# Substitutions in a minibinder against a glutaredoxin-like domain

The target is a glutaredoxin-like domain from Actinomycetes, possibly part of a larger protein.

Target sequence: MTTVTLLTQANCALCEHAKAVLARVGHDFPLTVEEIDLGSDTGRRLATEANILFAPGLLLDGRPLGYGRLSERRLRKALGHAPARTAPATPAASPGTP

Starting minibinder, 76 residues: SKETWYIFGFSIEVERDSDDNYIARVTEKSGREYVFLVNLKTRELTNLKKNSGGEEEYKDDIFDVAYEFAEMEAAQ

A model of the two together, with the target as the first chain:
């Protein structure tokens, strides 16, 4: 289970793109998505701390992944290294085999 | 056309060069730049600034965003 923090704003096409990406990825990985308005006090503090310069910003369990156009491939790679869920389940030969 | 992905500490700008080739420009926070020719068919990076390095540091992110750029073009 991974908490995704999505910092958004109104009239933001890249925010709509990010939401579509999160919907697709959520079919394969258990996600909790917390959408926070970038203009809110919380949103501004998170963006400042993570050096997110414009919407959307994405944090995985509080760790910044990026901002602007979200990469589905990068998101899936980050989730694949998380303990929340492994697909495939325990391929003993792959992770440790040279 | 071009698209840019902003990652923590650097950005990658991708544009189409020719059929299976793309140009990826990495800009670090310091302003340092790297430029690669990306071939998505062979999965090869060619450094266009000889001996500048950066291949191992950036290749995974470069391929991720270049494939997405190519998919965006195909879906257009």
């Amino acid at each position: 289970m991974t908490t995704v923090t999505l910092l958004t704003q109104a009239n933001c096409a890249l925010c709509e793109h990010a939401k579509a990406v999160l919907a697709r990825v959520g079919h394969d990985f258990p996600l909790t998505v917390e959408e926070i308005d970038l203009g809110s006090d919380t949103g501004r503090r998170l963006a400042t701390e993570a050096n997110i310069l414009f919407a959307p910003g994405l944090l995985l369990d509080g760790r910044p992944l990026g901002y602007g156009r979200l990469s589905e491939r990068r998101l899936r790679k980050a989730l694949g290294h998380a303990p929340a869920r492994t697909a495939p389940a325990t391929p003993a030969a792959s992770p440790g085999t040279p | 056309s071009k698209e840019t992905w902003y990652i923590f500490g650097f950005s990658i700008e991708v544009e189409r060069d020719s059929d299976d080739n793309y140009i990826a420009r990495v800009t670090e926070k310091s302003g340092r730049e790297y430029v690669f020719l990306v071939n998505l068919k062979t999965r090869e990076l060619t450094n266009l600034k000889k001996n500048s390095g950066g291949e191992e540091e950036y290749k995974d992110d470069i391929f991720d965003v270049a494939y997405e750029f190519a998919e965006m073009e195909a879906a257009q």

The site on the target includes a strand (P64 to Y67), loop residues such as F54, R69 and S71, and a helix bearing E72, R73, R74 and K77. All structures and binding outcomes here are computed predictions, untested by experiment.

Each design modifies the current lead, the best design so far, beginning with the starting minibinder.

## E3H+F8Y+E71Y

Problem: Binder E3 and E71 form salt bridges with target R69 and R73, respectively, while binder F8 rests on target P64. What is the predicted effect of E3H+F8Y+E71Y on binding?

Solution: Negative. The design has no reliable modelled placement. Losing acids that face arginines is a plausible cause, but the added hydroxyl at position 8 could also contribute.

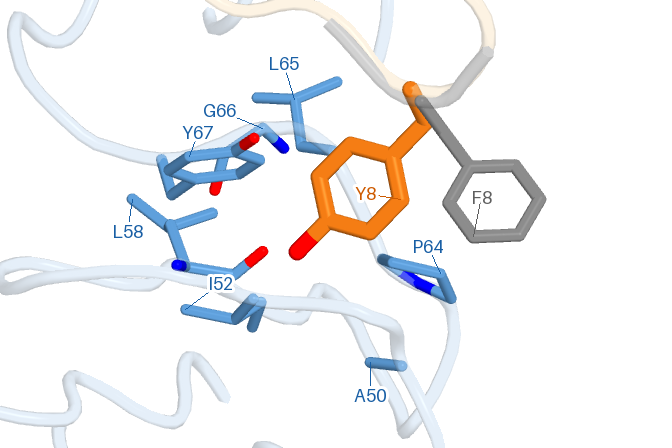
F8Y overlaid on the earlier pose near target I52, P64 and Y67, with the old side chain gray, the new one orange and target residues blue. In every panel, a dashed line is a polar contact in that particular model; the description keeps to bonds found in a majority of the models.

## Y67F

Problem: Binder Y67, on the first helix, lies against target R73. Would dropping Y67F from consideration mean missing a better predicted binder?

Solution: No, predicted binding declines sharply, and the docking becomes uncertain. Only a hydroxyl is removed, and the packing contact does not explain so large a loss.

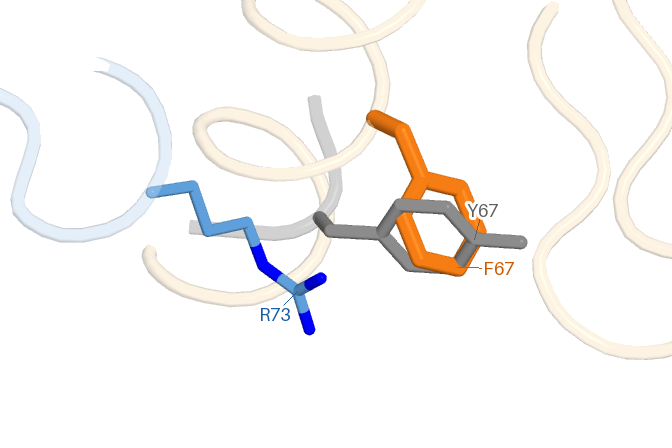
Binder Y67F overlaid on the earlier pose beside target R73.

## I7F+D61M

Problem: Binder loop residue I7 touches target R74, with which binder helix residue D61 forms a salt bridge. Is I7F+D61M expected to make the binder stick better?

Solution: Yes, predicted binding improves, and this becomes the current lead. F7 and M61 both contact target R74, which gains a salt bridge to binder D64. The ring and methionine may cover the arginine's long side chain while D64 balances its charge, though this comparison cannot divide the credit.

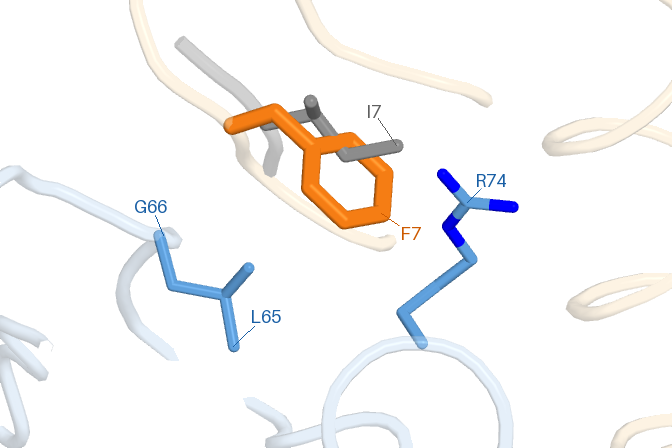
I7F near target L65, G66 and R74.

## Y6F+Y67E+E68Y

Problem: Binder Y6, on the first strand, contacts target F54 and Y67. Binder Y67 meets target R73, and binder E68 hydrogen-bonds to target S71 and the backbone of E72 and R73. Is Y6F+Y67E+E68Y predicted to bind less well than the current lead?

Solution: Yes, far less well, with no convincing bound arrangement. Tyrosine probably cannot reproduce the hydrogen bonds of E68, although any of the substitutions may be responsible.

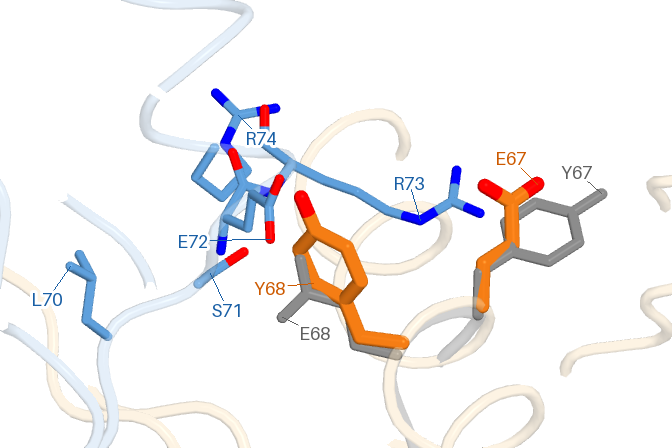
Binder E68Y+Y67E overlaid on the earlier pose near target S71, E72 and R73.

## Y6M+D60E+Y67D

Problem: Binder Y6 sits against target F54 and Y67, binder D60 grazes target R74 and K77, and binder Y67 touches target R73. With Y6M+D60E+Y67D, would predicted binding suffer?

Solution: Yes, severely, and the binder's position is unresolved. Removing aromatic packing from both strand and helix may matter more than lengthening the peripheral acid.

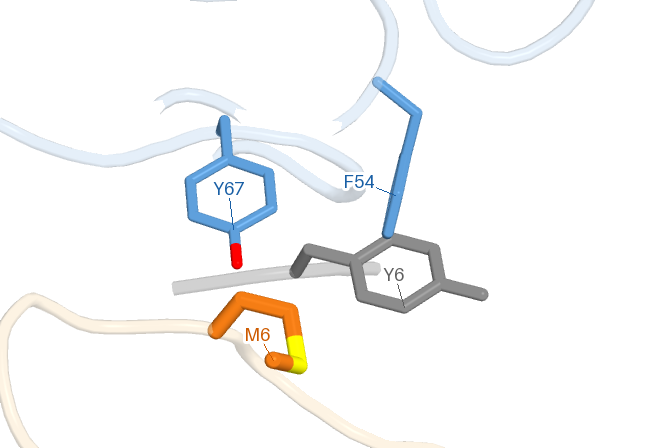
Y6M beside target F54 and Y67.

## Y6W+M61D+D64W

Problem: Binder Y6 contacts target F54 and Y67, binder M61 leans on target R74, and binder D64 pairs with target R74 and K77. Briefly, how does Y6W+M61D+D64W change predicted binding?

Solution: It erodes predicted binding badly, leaving no dependable model of the complex. The salt bridges of D64 cannot survive, and either tryptophan may be too bulky. Restoring D61 evidently does not compensate.

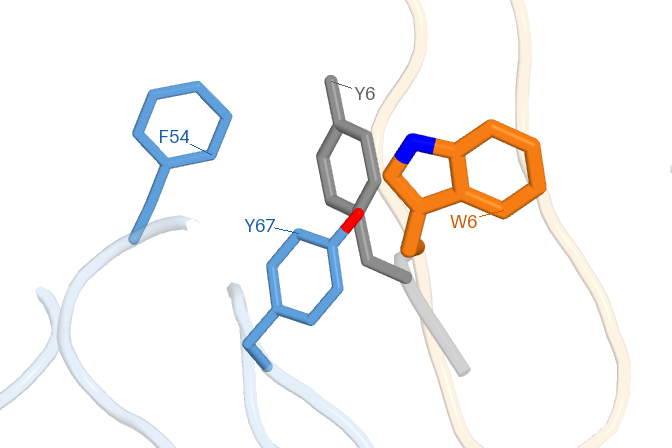
Y6W beside target F54 and Y67.

## E3L+K29Q

Problem: Binder strand residue E3 forms a salt bridge with target R69, while binder loop residue K29 only brushes target N51. How does E3L+K29Q affect predicted binding?

Solution: Negatively, and by a wide margin. No clear binding mode emerges. Leucine cannot pair with the arginine's charge, making E3L the likelier cause, though it is not tested alone.

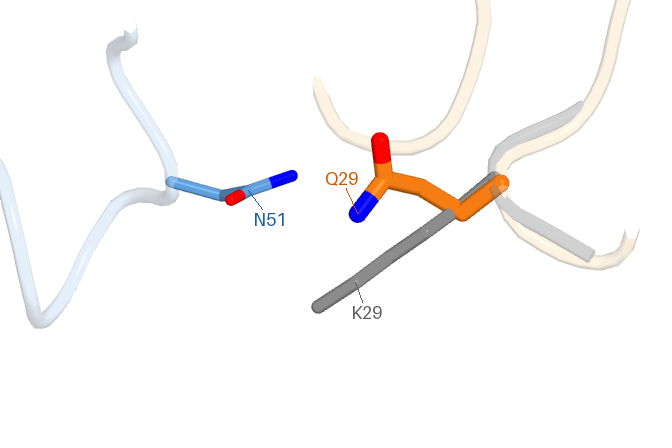
K29Q overlaid on the earlier pose beside target N51.

## E68K

Problem: Binder helix residue E68 hydrogen-bonds to target S71 and the backbone of E72 and R73. Would skipping E68K mean overlooking a better predicted binder?

Solution: No, predicted binding falls steeply, and the design cannot be placed with confidence. Lysine's side chain cannot accept hydrogen bonds from backbone amides, and its positive charge is probably unwelcome beside target R73.

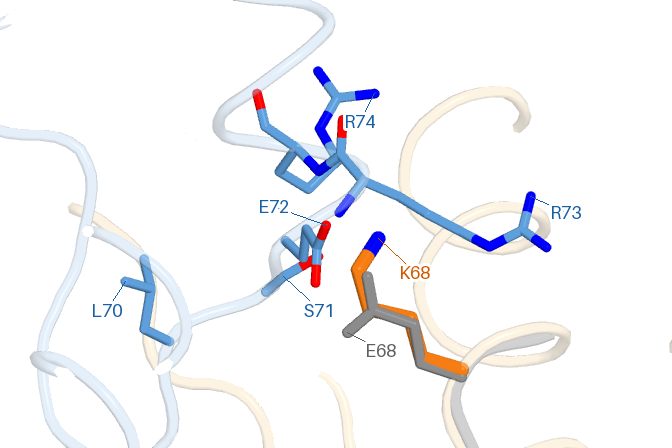
E68K overlaid on the earlier pose near target S71, E72 and R73.

## D64Y

Problem: Binder helix residue D64 touches target R73 and forms salt bridges with target R74 and K77. Does D64Y give a tighter predicted grip?

Solution: No, it makes predicted binding much worse, with no trustworthy docking. This single substitution suggests that the basic cluster needs a compact acid, for which a large neutral ring is a poor replacement.

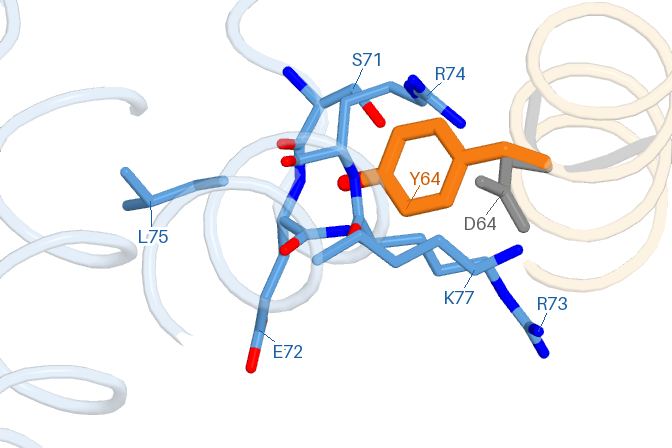
D64Y overlaid on the earlier pose among target R73, R74 and K77.

## E71W

Problem: Binder helix residue E71 forms a salt bridge with target R73. Is the E71W design expected to bind less well than the current lead?

Solution: Yes, much less well, and its bound geometry is uncertain. Tryptophan can stack against arginine, but here that apparently cannot replace the charge pairing.

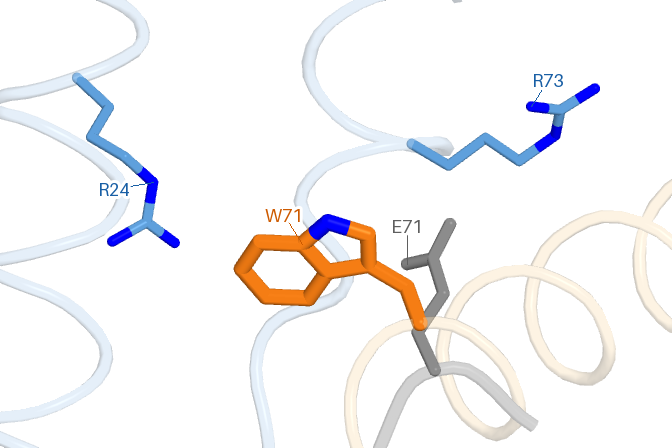
E71W with target R24 and R73.

## M61R

Problem: Binder M61 lies along target R74. If M61R is made, does predicted binding suffer?

Solution: Yes, greatly. The prediction settles on no reliable complex. Aspartate and methionine both allow contact here, whereas an arginine would likely repel target R74.

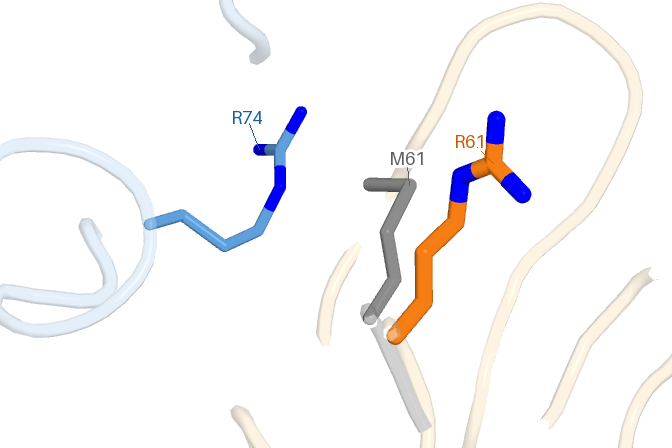
M61R beside target R74.

## F7I

Problem: Binder F7 rests against target R74. What does the reversion F7I do to predicted binding?

Solution: It weakens predicted binding drastically and leaves the placement in doubt. Phenylalanine therefore matters when M61 is present, perhaps because a flat ring meets arginine better than a branched chain does. D61M alone does not account for the earlier gain.

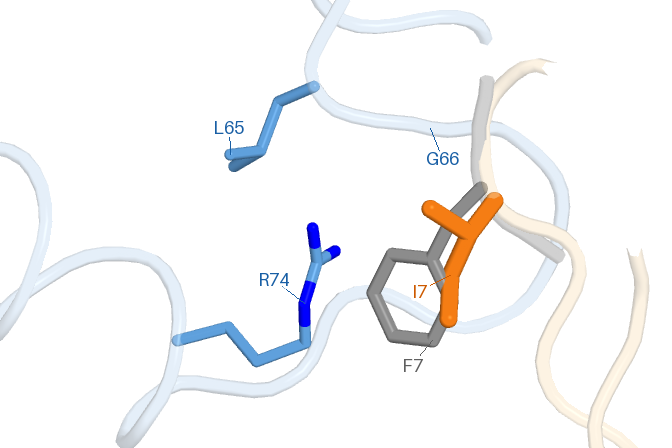
F7I near target L65, G66 and R74.

## D64K+E71Y

Problem: Binder D64 pairs with target R74 and K77, and binder E71 with target R73. What is the computed effect of D64K+E71Y on binding?

Solution: Negative, strongly so, with no credible bound arrangement. Reversing one charge and removing another probably turns attraction to the target's basic helix into repulsion.

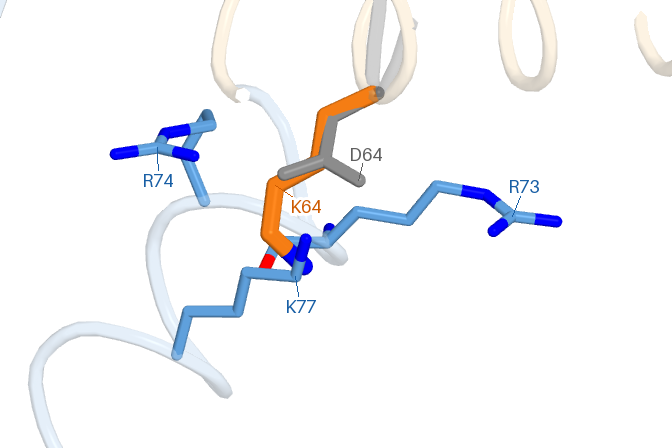
D64K overlaid on the earlier pose among target R73, R74 and K77.

## E68D

Problem: Binder E68 hydrogen-bonds to target S71 and the backbone of E72 and R73. Would leaving out E68D mean missing a better predicted binder?

Solution: Yes, it is predicted to bind better and becomes the current lead, retaining I7F+D61M. D68 keeps the same hydrogen bonds. Elsewhere, binder F8 leaves target A50 and gains contact with target N51, I52 and L65. The shorter acid may let the binder settle differently, improving the loop's fit.

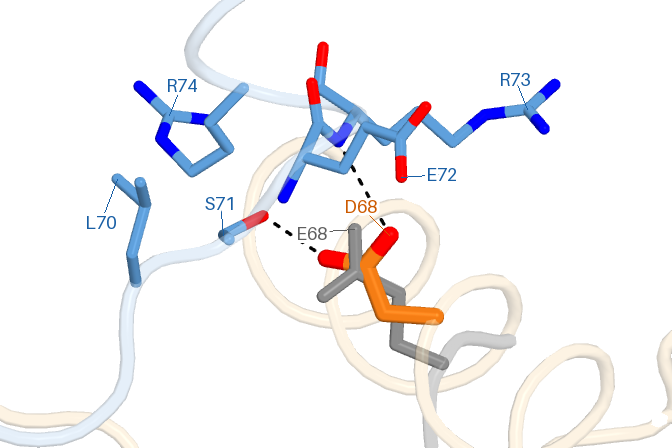
E68D near target S71, E72 and R73.

## W5F+Y67E

Problem: Binder strand residue W5 covers target R69 and S71, while binder Y67 contacts target R73. Is W5F+Y67E expected to help the binder stick?

Solution: No, it makes predicted binding worse. Yet F5 keeps the old contacts and adds target L70, while E67 gains a salt bridge to target R73. These contacts do not explain the decline, though reduced aromatic surface might.

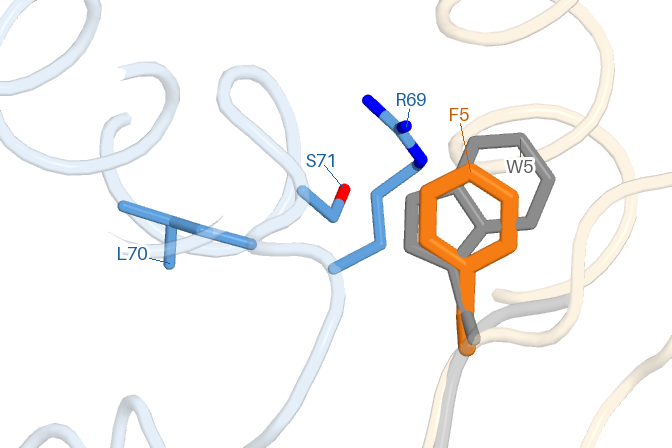
W5F near target R69, L70 and S71.

## W5E+M61Y+Y67Q

Problem: Binder W5 meets target R69 and S71, while binder M61 and Y67 meet target R74 and R73, respectively. Is W5E+M61Y+Y67Q predicted to bind less well than the current lead?

Solution: Yes, far less well, and no firm docking emerges. Losing the rings at positions 5 and 67 may cost packing, and tyrosine may crowd position 61. Adding an acid near an arginine does not guarantee a gain.

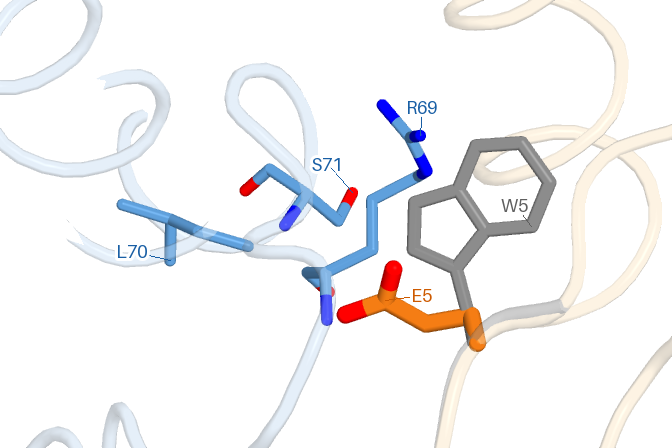
W5E overlaid on the earlier pose near target R69, L70 and S71.

## K29N+I62V+Y67F

Problem: Binder K29, in a loop, and I62, in the helix, make no lasting target contact, while binder Y67 lies against target R73. Would K29N+I62V+Y67F hurt predicted binding?

Solution: No, predicted binding actually improves, and this becomes the current lead. F67 still contacts target R73, and neither N29 nor V62 engages the target consistently, so the contacts leave the gain unexplained. Since Y67F alone does badly in the starting design, its effect may depend on the earlier substitutions or be offset by its companions.

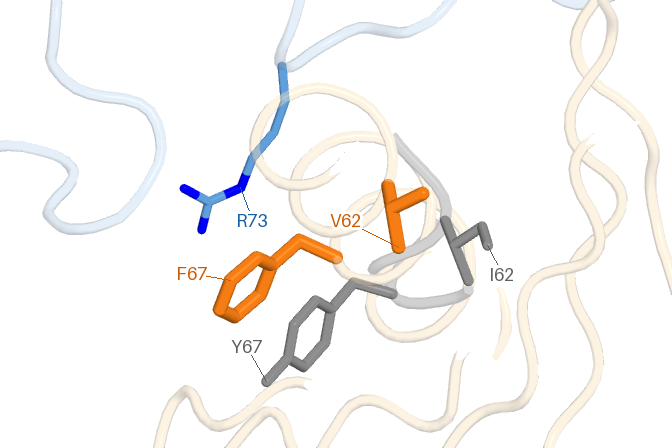
Binder Y67F+I62V with target R73.

## I7F+K29N+D61M+I62V+Y67F+E68D

This combination is the best design overall. Its interface is modelled with confidence, and it is predicted to bind far better than the starting minibinder.

Final sequence: SKETWYFFGFSIEVERDSDDNYIARVTENSGREYVFLVNLKTRELTNLKKNSGGEEEYKDMVFDVAFDFAEMEAAQ

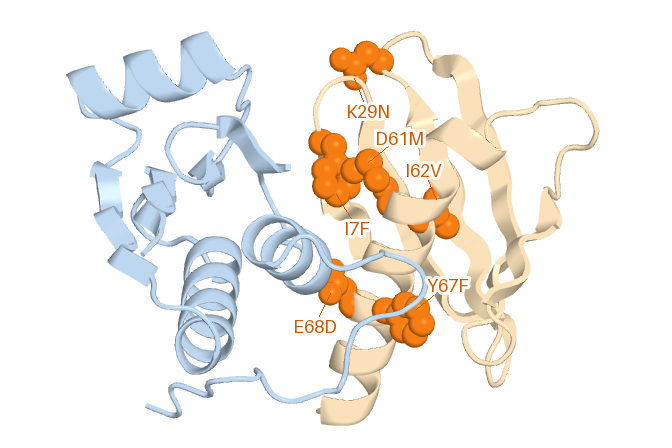
The whole final complex, with the target pale blue, the binder pale orange and side chains that differ from the start as orange spheres.

## What this target wants from a binder

The predictions favor well-placed acids facing the target's basic surface. Binder E3 pairs with target R69, binder D64 with target R74 and K77, and binder E71 with target R73. At binder position 68, aspartate is preferred to glutamate for hydrogen bonding to target S71 and the adjoining backbone.

They also favor nonpolar packing along those same arginines: binder W5 and M72 on target R69, binder F7 and M61 on target R74, and a ring at binder position 67 on target R73. Binder Y6 and F8 cover the target's strand and nearby loop, with Y6 making a backbone hydrogen bond to target Y67. The preferences at binder positions 3, 5, 6 and 8 are less certain because these change only in combinations, and M72 is never varied.

The predictions argue against positive charge at binder positions 61, 64 and 68, against bulky rings in place of the interface acids, and against returning F7 to isoleucine alongside M61. Even a small substitution such as Y67F needs judging in the sequence that will carry it.